# Designing a minibinder for cold-shock protein

Target, cold-shock protein: MANGTVKFFNQDKGFGFITPDDGGQDVFVHVSAVQGSTPLRDGQKVSYDLGQDRKTGKSKAENVRAI

Starting binder: SEREKELEEILRELNELLKDIPTEPDEKTIERLERILNRMVEVMDKENDENFELLFDMIDVMKIEVHDDPEKVIMMLTWAAEEMRDLVKHELNQ

Computed backbone of the complex, before any changes:
Amino acid sequence: MANGTVKFFNQDKGFGFITPDDGGQDVFVHVSAVQGSTPLRDGQKVSYDLGQDRKTGKSKAENVRAI
Amino acid sequence: SEREKELEEILRELNELLKDIPTEPDEKTIERLERILNRMVEVMDKENDENFELLFDMIDVMKIEVHDDPEKVIMMLTWAAEEMRDLVKHELNQ
């Protein structure tokens, strides 16, 4: 589990990026990984798990929750 | 094979683009990525692939944002080009 801040989230396209609190690389997030009904907004504090894309092994956010 | 040669060419073009991403990107840079993506769709036969649809959606956002938020566009260009490169590498390894 990691904490971060939504750098931006495009509601129409359903994707965005999270800036990790620990200063690591920005993490891709797709709307399908977001828990709950509250839309993510720019600047939203979130918790998330680091996952990997099955084809590329590239990091992405999973189980993303507003905090 | 000819398909493999085209994929290797695409890989080279993506690597070159990643080296050349400017600090102030413009429509030409986004269109360069889009041309590569269209060529990937043709060579890899990926018309309805969700990864490619996401990449086209990202290109659409980049075109809208390039003049208003170039830092966002640089980040998206870099992420998209790296994703495309990884997809080509995956295809070559099958």

All structures and changes in binding described here are computed predictions, not measurements.

## Candidate 1

Problem: Binder Lys46, in a loop, lies near target Lys55; Leu54, in helix 3, rests on target Phe15 and Phe28; and Glu83, in helix 4, lies near target Asp53. What follows from mutating Lys46 to Leu, Leu54 to Gln and Glu83 to Asp?

Solution: Predicted binding is essentially unchanged. Gln54 trades target Phe15 for His30 and a hydrogen bond to Lys60, Leu46 only grazes target Lys55, and Asp83 meets target Lys58. Gains and losses may cancel. The starting binder remains the reference, which only an improvement replaces.

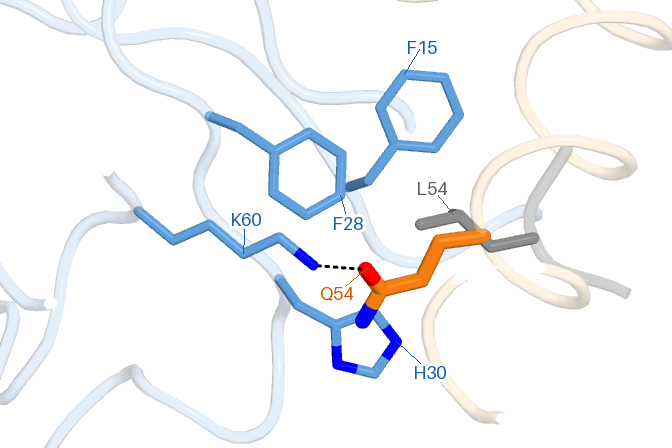
Leu54 to Gln, with the old side chain gray, the new one orange, and target Phe15, Phe28, His30 and Lys60 blue. Throughout, dashed lines are the polar contacts of just the one model drawn; some don't hold up in repeat predictions, and the text doesn't count them.

## Candidate 2

Problem: Binder Lys72, in helix 4, lies against target Phe8. How does Lys72 to Tyr fare?

Solution: It is predicted to weaken binding. Tyr72 touches target Lys7 and Phe8, while binder Met75 loses both, so the ring may simply displace its neighbor.

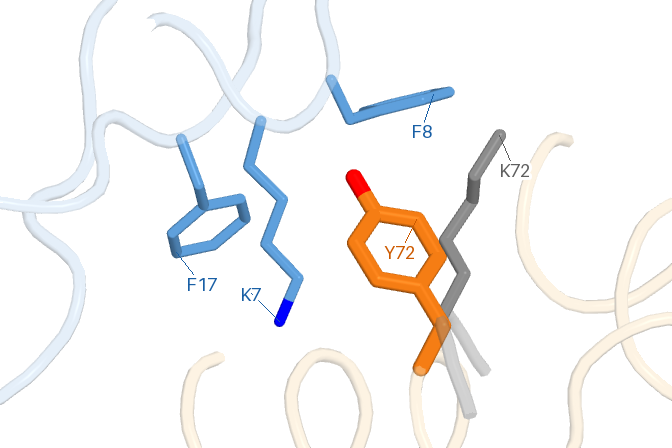
Lys72 to Tyr, with target Lys7, Phe8 and Phe17.

## Candidate 3

Problem: Binder Val61, in helix 3, touches target Lys13 and Phe15. What does Val61 to Thr do?

Solution: The modelled interface deteriorates. Thr61 keeps target Phe15 and hydrogen-bonds to Asn10, but loses Lys13. The bond probably does not repay placing a hydroxyl in a nonpolar contact.

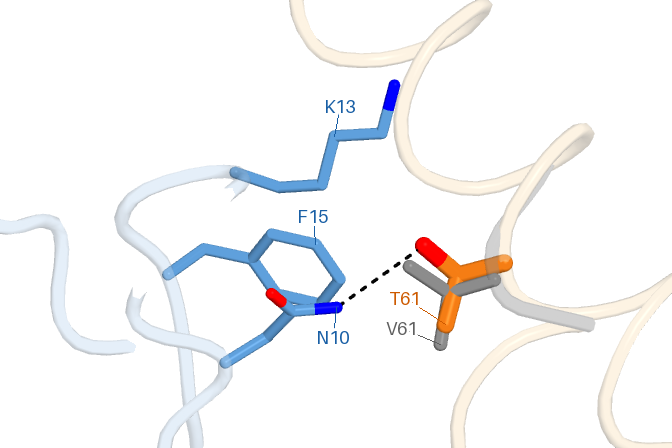
Val61 to Thr, with target Asn10, Lys13 and Phe15.

## Candidate 4

Problem: Binder Leu54 touches target Phe15 and Phe28, Asp57 in helix 3 forms a salt bridge with target Lys13, and Leu87 in helix 4 meets target Thr56. What happens with Leu54 to His, Asp57 to Ala and Leu87 to Lys?

Solution: Together they are expected to hurt greatly. His54 shifts from target Phe15 to His30, Ala57 touches target Lys13 and Phe15 without a salt bridge, and Lys87 keeps target Thr56. The lost charge pair may contribute, but this candidate isolates no mutation.

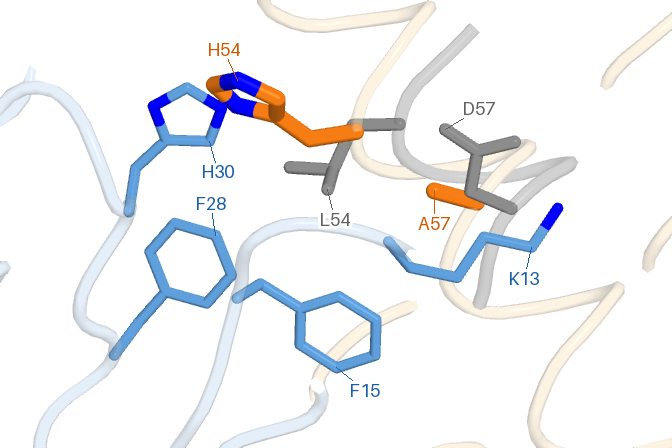
Leu54 to His and Asp57 to Ala, with target Lys13, Phe15, Phe28 and His30.

## Candidate 5

Problem: Binder Trp79, in helix 4, sits against target Phe17, Phe28 and Lys58. What comes of Trp79 to Arg?

Solution: It is predicted to impair binding severely. Arg79 keeps both phenylalanines and hydrogen-bonds to the backbone of target Ser59, but leaves Lys58. Binder Met58 also loses target Phe17. A flexible, charged chain probably covers this aromatic patch less well than a broad indole ring.

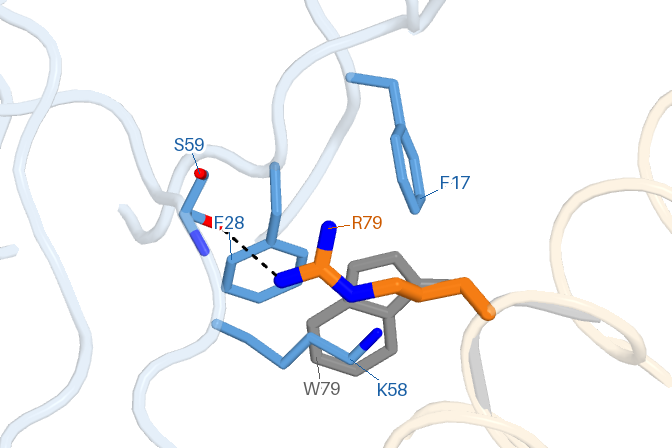
Trp79 to Arg, with target Phe17, Phe28, Lys58 and Ser59.

## Candidate 6

Problem: Binder Asp57 pairs with target Lys13. What is the effect of Asp57 to Gln alone?

Solution: The modelled interface deteriorates sharply. Gln57 still touches the lysine but, being neutral, forms no salt bridge. No other contact changes, which suggests that the negative charge matters.

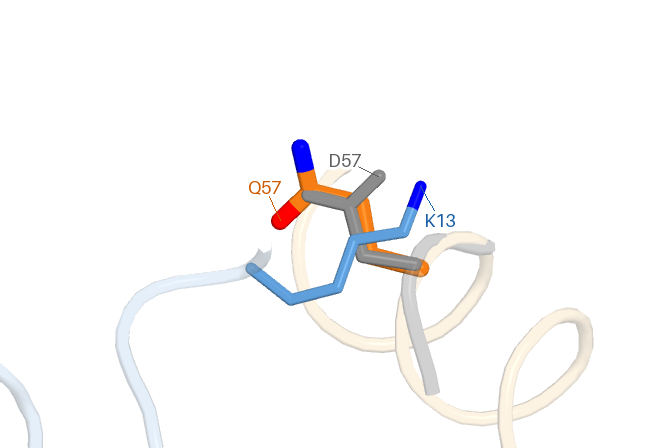
Asp57 to Gln, with target Lys13.

## Candidate 7

Problem: Binder Glu82, in helix 4, forms a salt bridge with target Lys58. How does Glu82 to Asp fare?

Solution: Predicted binding holds steady, and the reference keeps Glu82. The shorter acid still makes the bridge, so either length apparently serves.

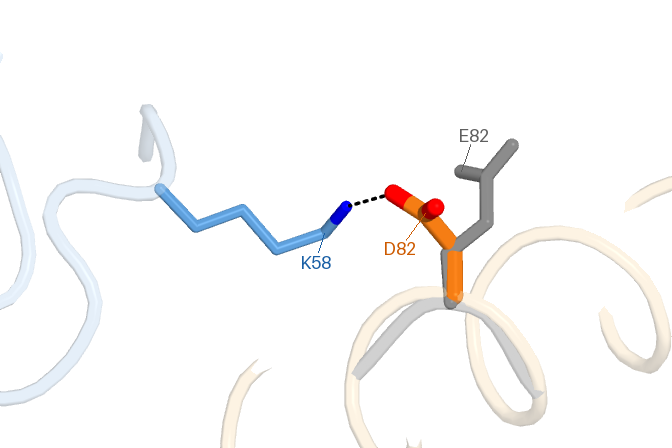
Glu82 to Asp, with target Lys58.

## Candidate 8

Problem: Binder Met75, in helix 4, touches target Lys7, Phe8, Phe17 and Asp26. What does Met75 to Leu do?

Solution: It is predicted to strengthen binding and enters the reference. Leu75 keeps all those contacts except Phe8, and binder Met58 gains target Phe28. The compact, less flexible leucine may let the surfaces settle together better.

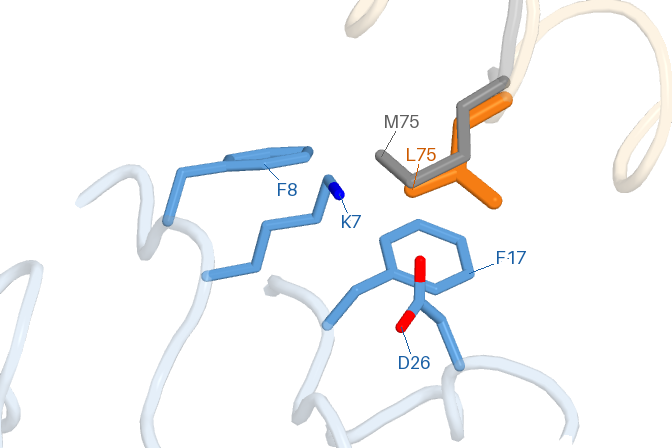
Met75 to Leu, with target Lys7, Phe8, Phe17 and Asp26.

## Candidate 9

Problem: Binder Leu75 now rests on target Lys7, Phe17 and Asp26. What follows from Leu75 to Tyr?

Solution: This is expected to hurt badly, so Leu75 stays. Tyr75 adds target Phe8 and a hydrogen bond to Asp26, and polar contacts to target Lys55 appear elsewhere, but binder Met58 loses target Phe28. The ring may be too bulky, whatever contacts it adds.

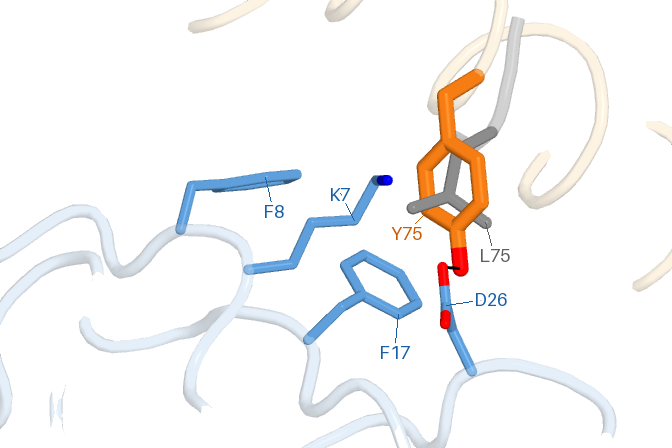
Leu75 to Tyr, with target Lys7, Phe8, Phe17 and Asp26.

## Candidate 10

Problem: Binder Glu71, in helix 4, makes no lasting contact with the target. What comes of Glu71 to Asp?

Solution: Binding is expected to stay about the same, and the reference stands. Asp71 preserves the charge and likewise has no regular target partner.

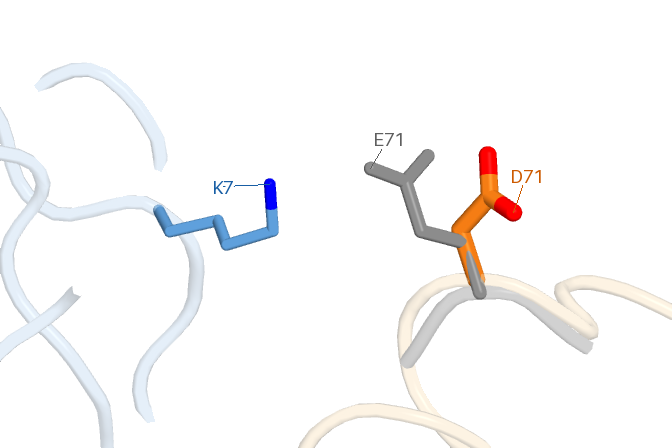
Glu71 to Asp, with target Lys7.

## Candidate 11

Problem: At the same binder position, outside the direct contacts, how does Glu71 to Leu fare?

Solution: It is predicted to weaken binding greatly. Leu71 also finds no partner, and binder Glu83 gains target Thr56, so the contacts do not explain the result. Since aspartate is tolerated, charge or polarity may matter here.

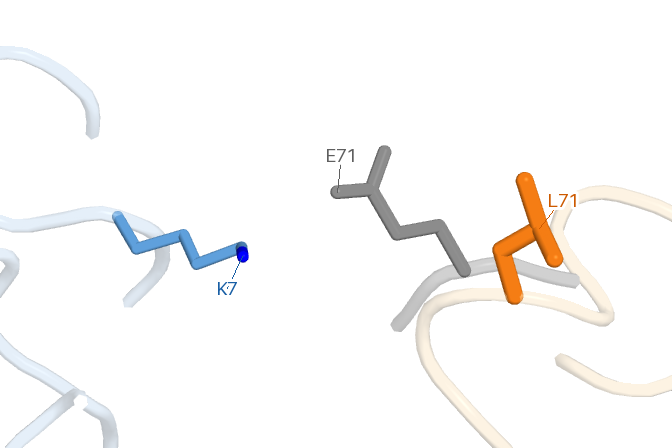
Glu71 to Leu, with target Lys7.

## Candidate 12

Problem: Binder Asp86, in helix 4, touches Thr56 in a target loop. What is the effect of Asp86 to Glu?

Solution: The modelled interface improves, and this becomes the reference. Glu86 reaches target Lys58 as well as Thr56. Its extra length may help, as may glutamate's greater preference for helices.

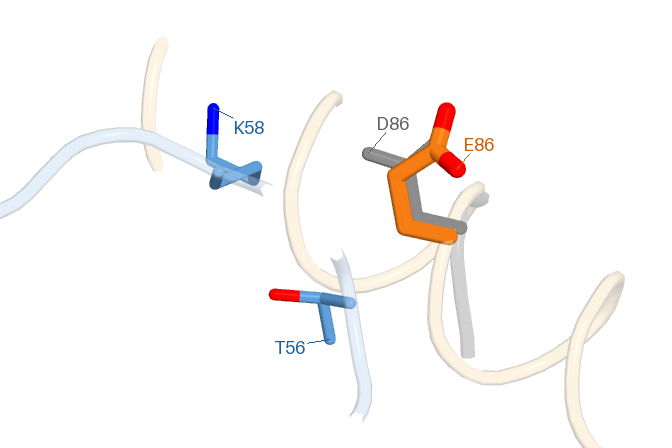
Asp86 to Glu, with target Thr56 and Lys58.

## Candidate 13

Problem: Binder Asp60, in helix 3, forms a salt bridge with target Lys13. What does Asp60 to Glu do?

Solution: Predicted binding barely moves, so Asp60 stays. Glu60 keeps the bridge and also lies against the lysine, suggesting that the charge pair already provides most of the benefit.

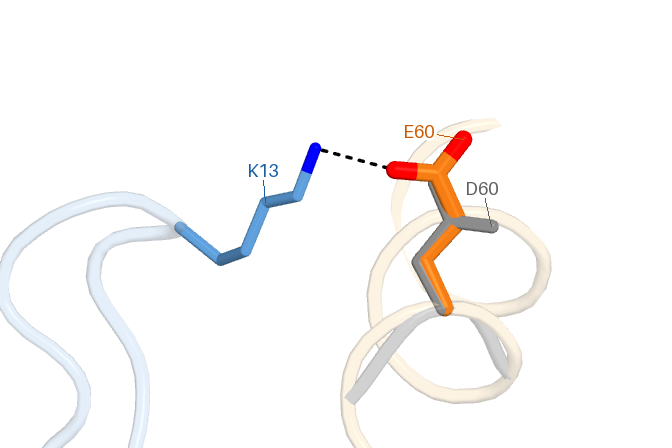
Asp60 to Glu, with target Lys13.

## Candidate 14

Problem: Binder Glu83 touches target Lys58 and sits near the similarly charged target Asp53. What follows from Glu83 to Pro?

Solution: It is predicted to impair binding greatly. Pro83 touches only target Thr56, while binder Met58 loses target Phe28 and binder Glu86 loses target Lys58. Lacking a backbone amide hydrogen, proline probably distorts helix 4, outweighing any relief from repulsion.

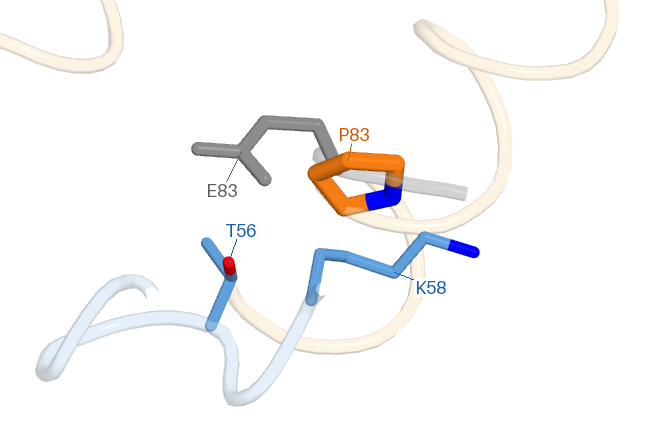
Glu83 to Pro, with target Thr56 and Lys58.

## Candidate 15

Problem: Binder Leu54 and Met58, in helix 3, share target Phe15 and Phe28, with Met58 also reaching Phe17. Binder Leu87 touches target Lys55 and Thr56. What happens with Leu54 to Met, Met58 to Gln and Leu87 to Tyr?

Solution: The modelled interface deteriorates severely. Met54 trades target Phe15 for His30, Gln58 retains only target Phe15, and Tyr87 only target Thr56. Poorer coverage of the aromatic patch is a plausible cause, though the mutations' effects cannot be separated.

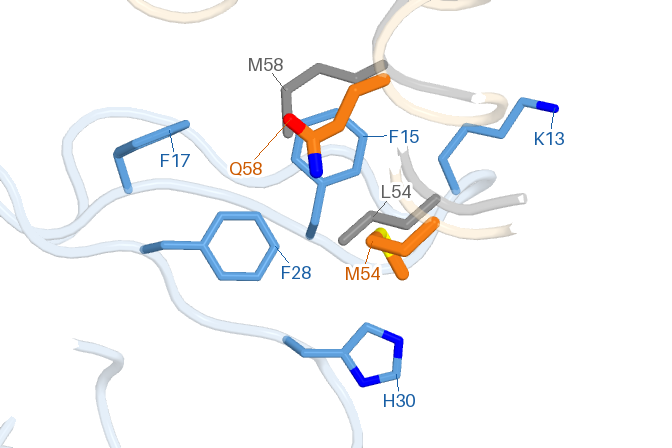
Met58 to Gln and Leu54 to Met, with target Lys13, Phe15, Phe17, Phe28 and His30.

## Candidate 16

Problem: Binder Asn15, in helix 1, has no regular target partner; Glu83 touches target Lys58 near Asp53; and His90, in helix 4, meets target Lys55. What comes of Asn15 to Glu, Glu83 to Tyr and His90 to Tyr?

Solution: The combination is predicted to improve binding, and all three enter the reference. Tyr83 hydrogen-bonds to target Asp53 and lies against it, Thr56 and Lys58. Tyr90 keeps target Lys55, and Glu15 remains unpartnered. Target Lys58 gains packing from binder Glu82 but loses it from Glu86. Replacing repulsion with a hydrogen bond may help, but no mutation can be credited alone.

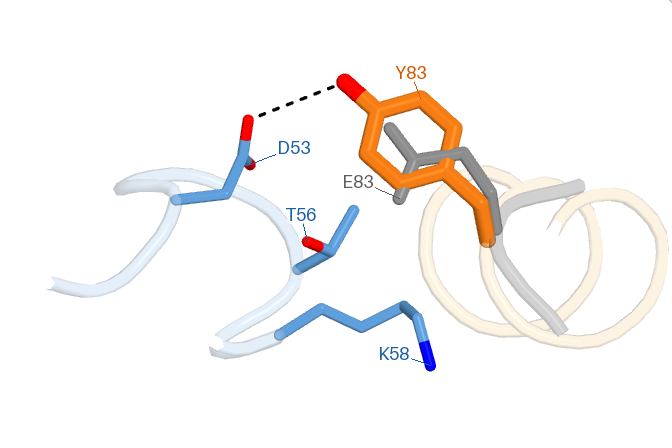
Glu83 to Tyr, with target Asp53, Thr56 and Lys58.

## The final design

Candidate 16 is the best overall and is predicted to bind far better than the start. It carries Asn15 to Glu, Met75 to Leu, Glu83 to Tyr, Asp86 to Glu and His90 to Tyr.

Final binder: SEREKELEEILRELEELLKDIPTEPDEKTIERLERILNRMVEVMDKENDENFELLFDMIDVMKIEVHDDPEKVILMLTWAAEYMRELVKYELNQ

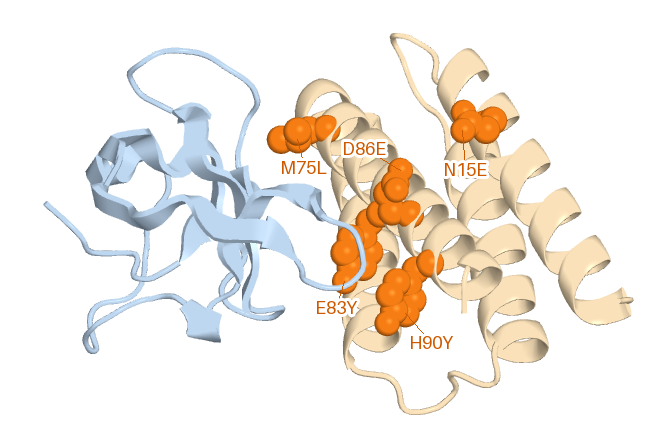
The final complex, with the target pale blue, the binder pale orange, and side chains that differ from the start as orange spheres.

## What this target wants

The predictions favor nonpolar cover for target Phe8, Phe15, Phe17 and Phe28, supplied from binder helices 3 and 4 by Leu54, Met58, Val61, Leu75, Met76 and Trp79. Single mutations support a nonpolar residue at 61, a compact aliphatic one at 75 and a large aromatic at 79.

Around this patch, they favor acids facing target lysines: binder Asp57 especially, and either acid at 60, for Lys13, and either acid at 82 for Lys58. Toward target Asp53, Lys55 and Thr56, they favor binder Glu86 and, as part of a combination, Tyr83 and Tyr90.

They disfavor removing the binder's charge at 57, threonine at 61, leucine at 71, tyrosine at 72 or 75, arginine at 79 and proline at 83. A new hydrogen bond is not expected to help if it comes at the cost of the fit around the target's phenylalanines.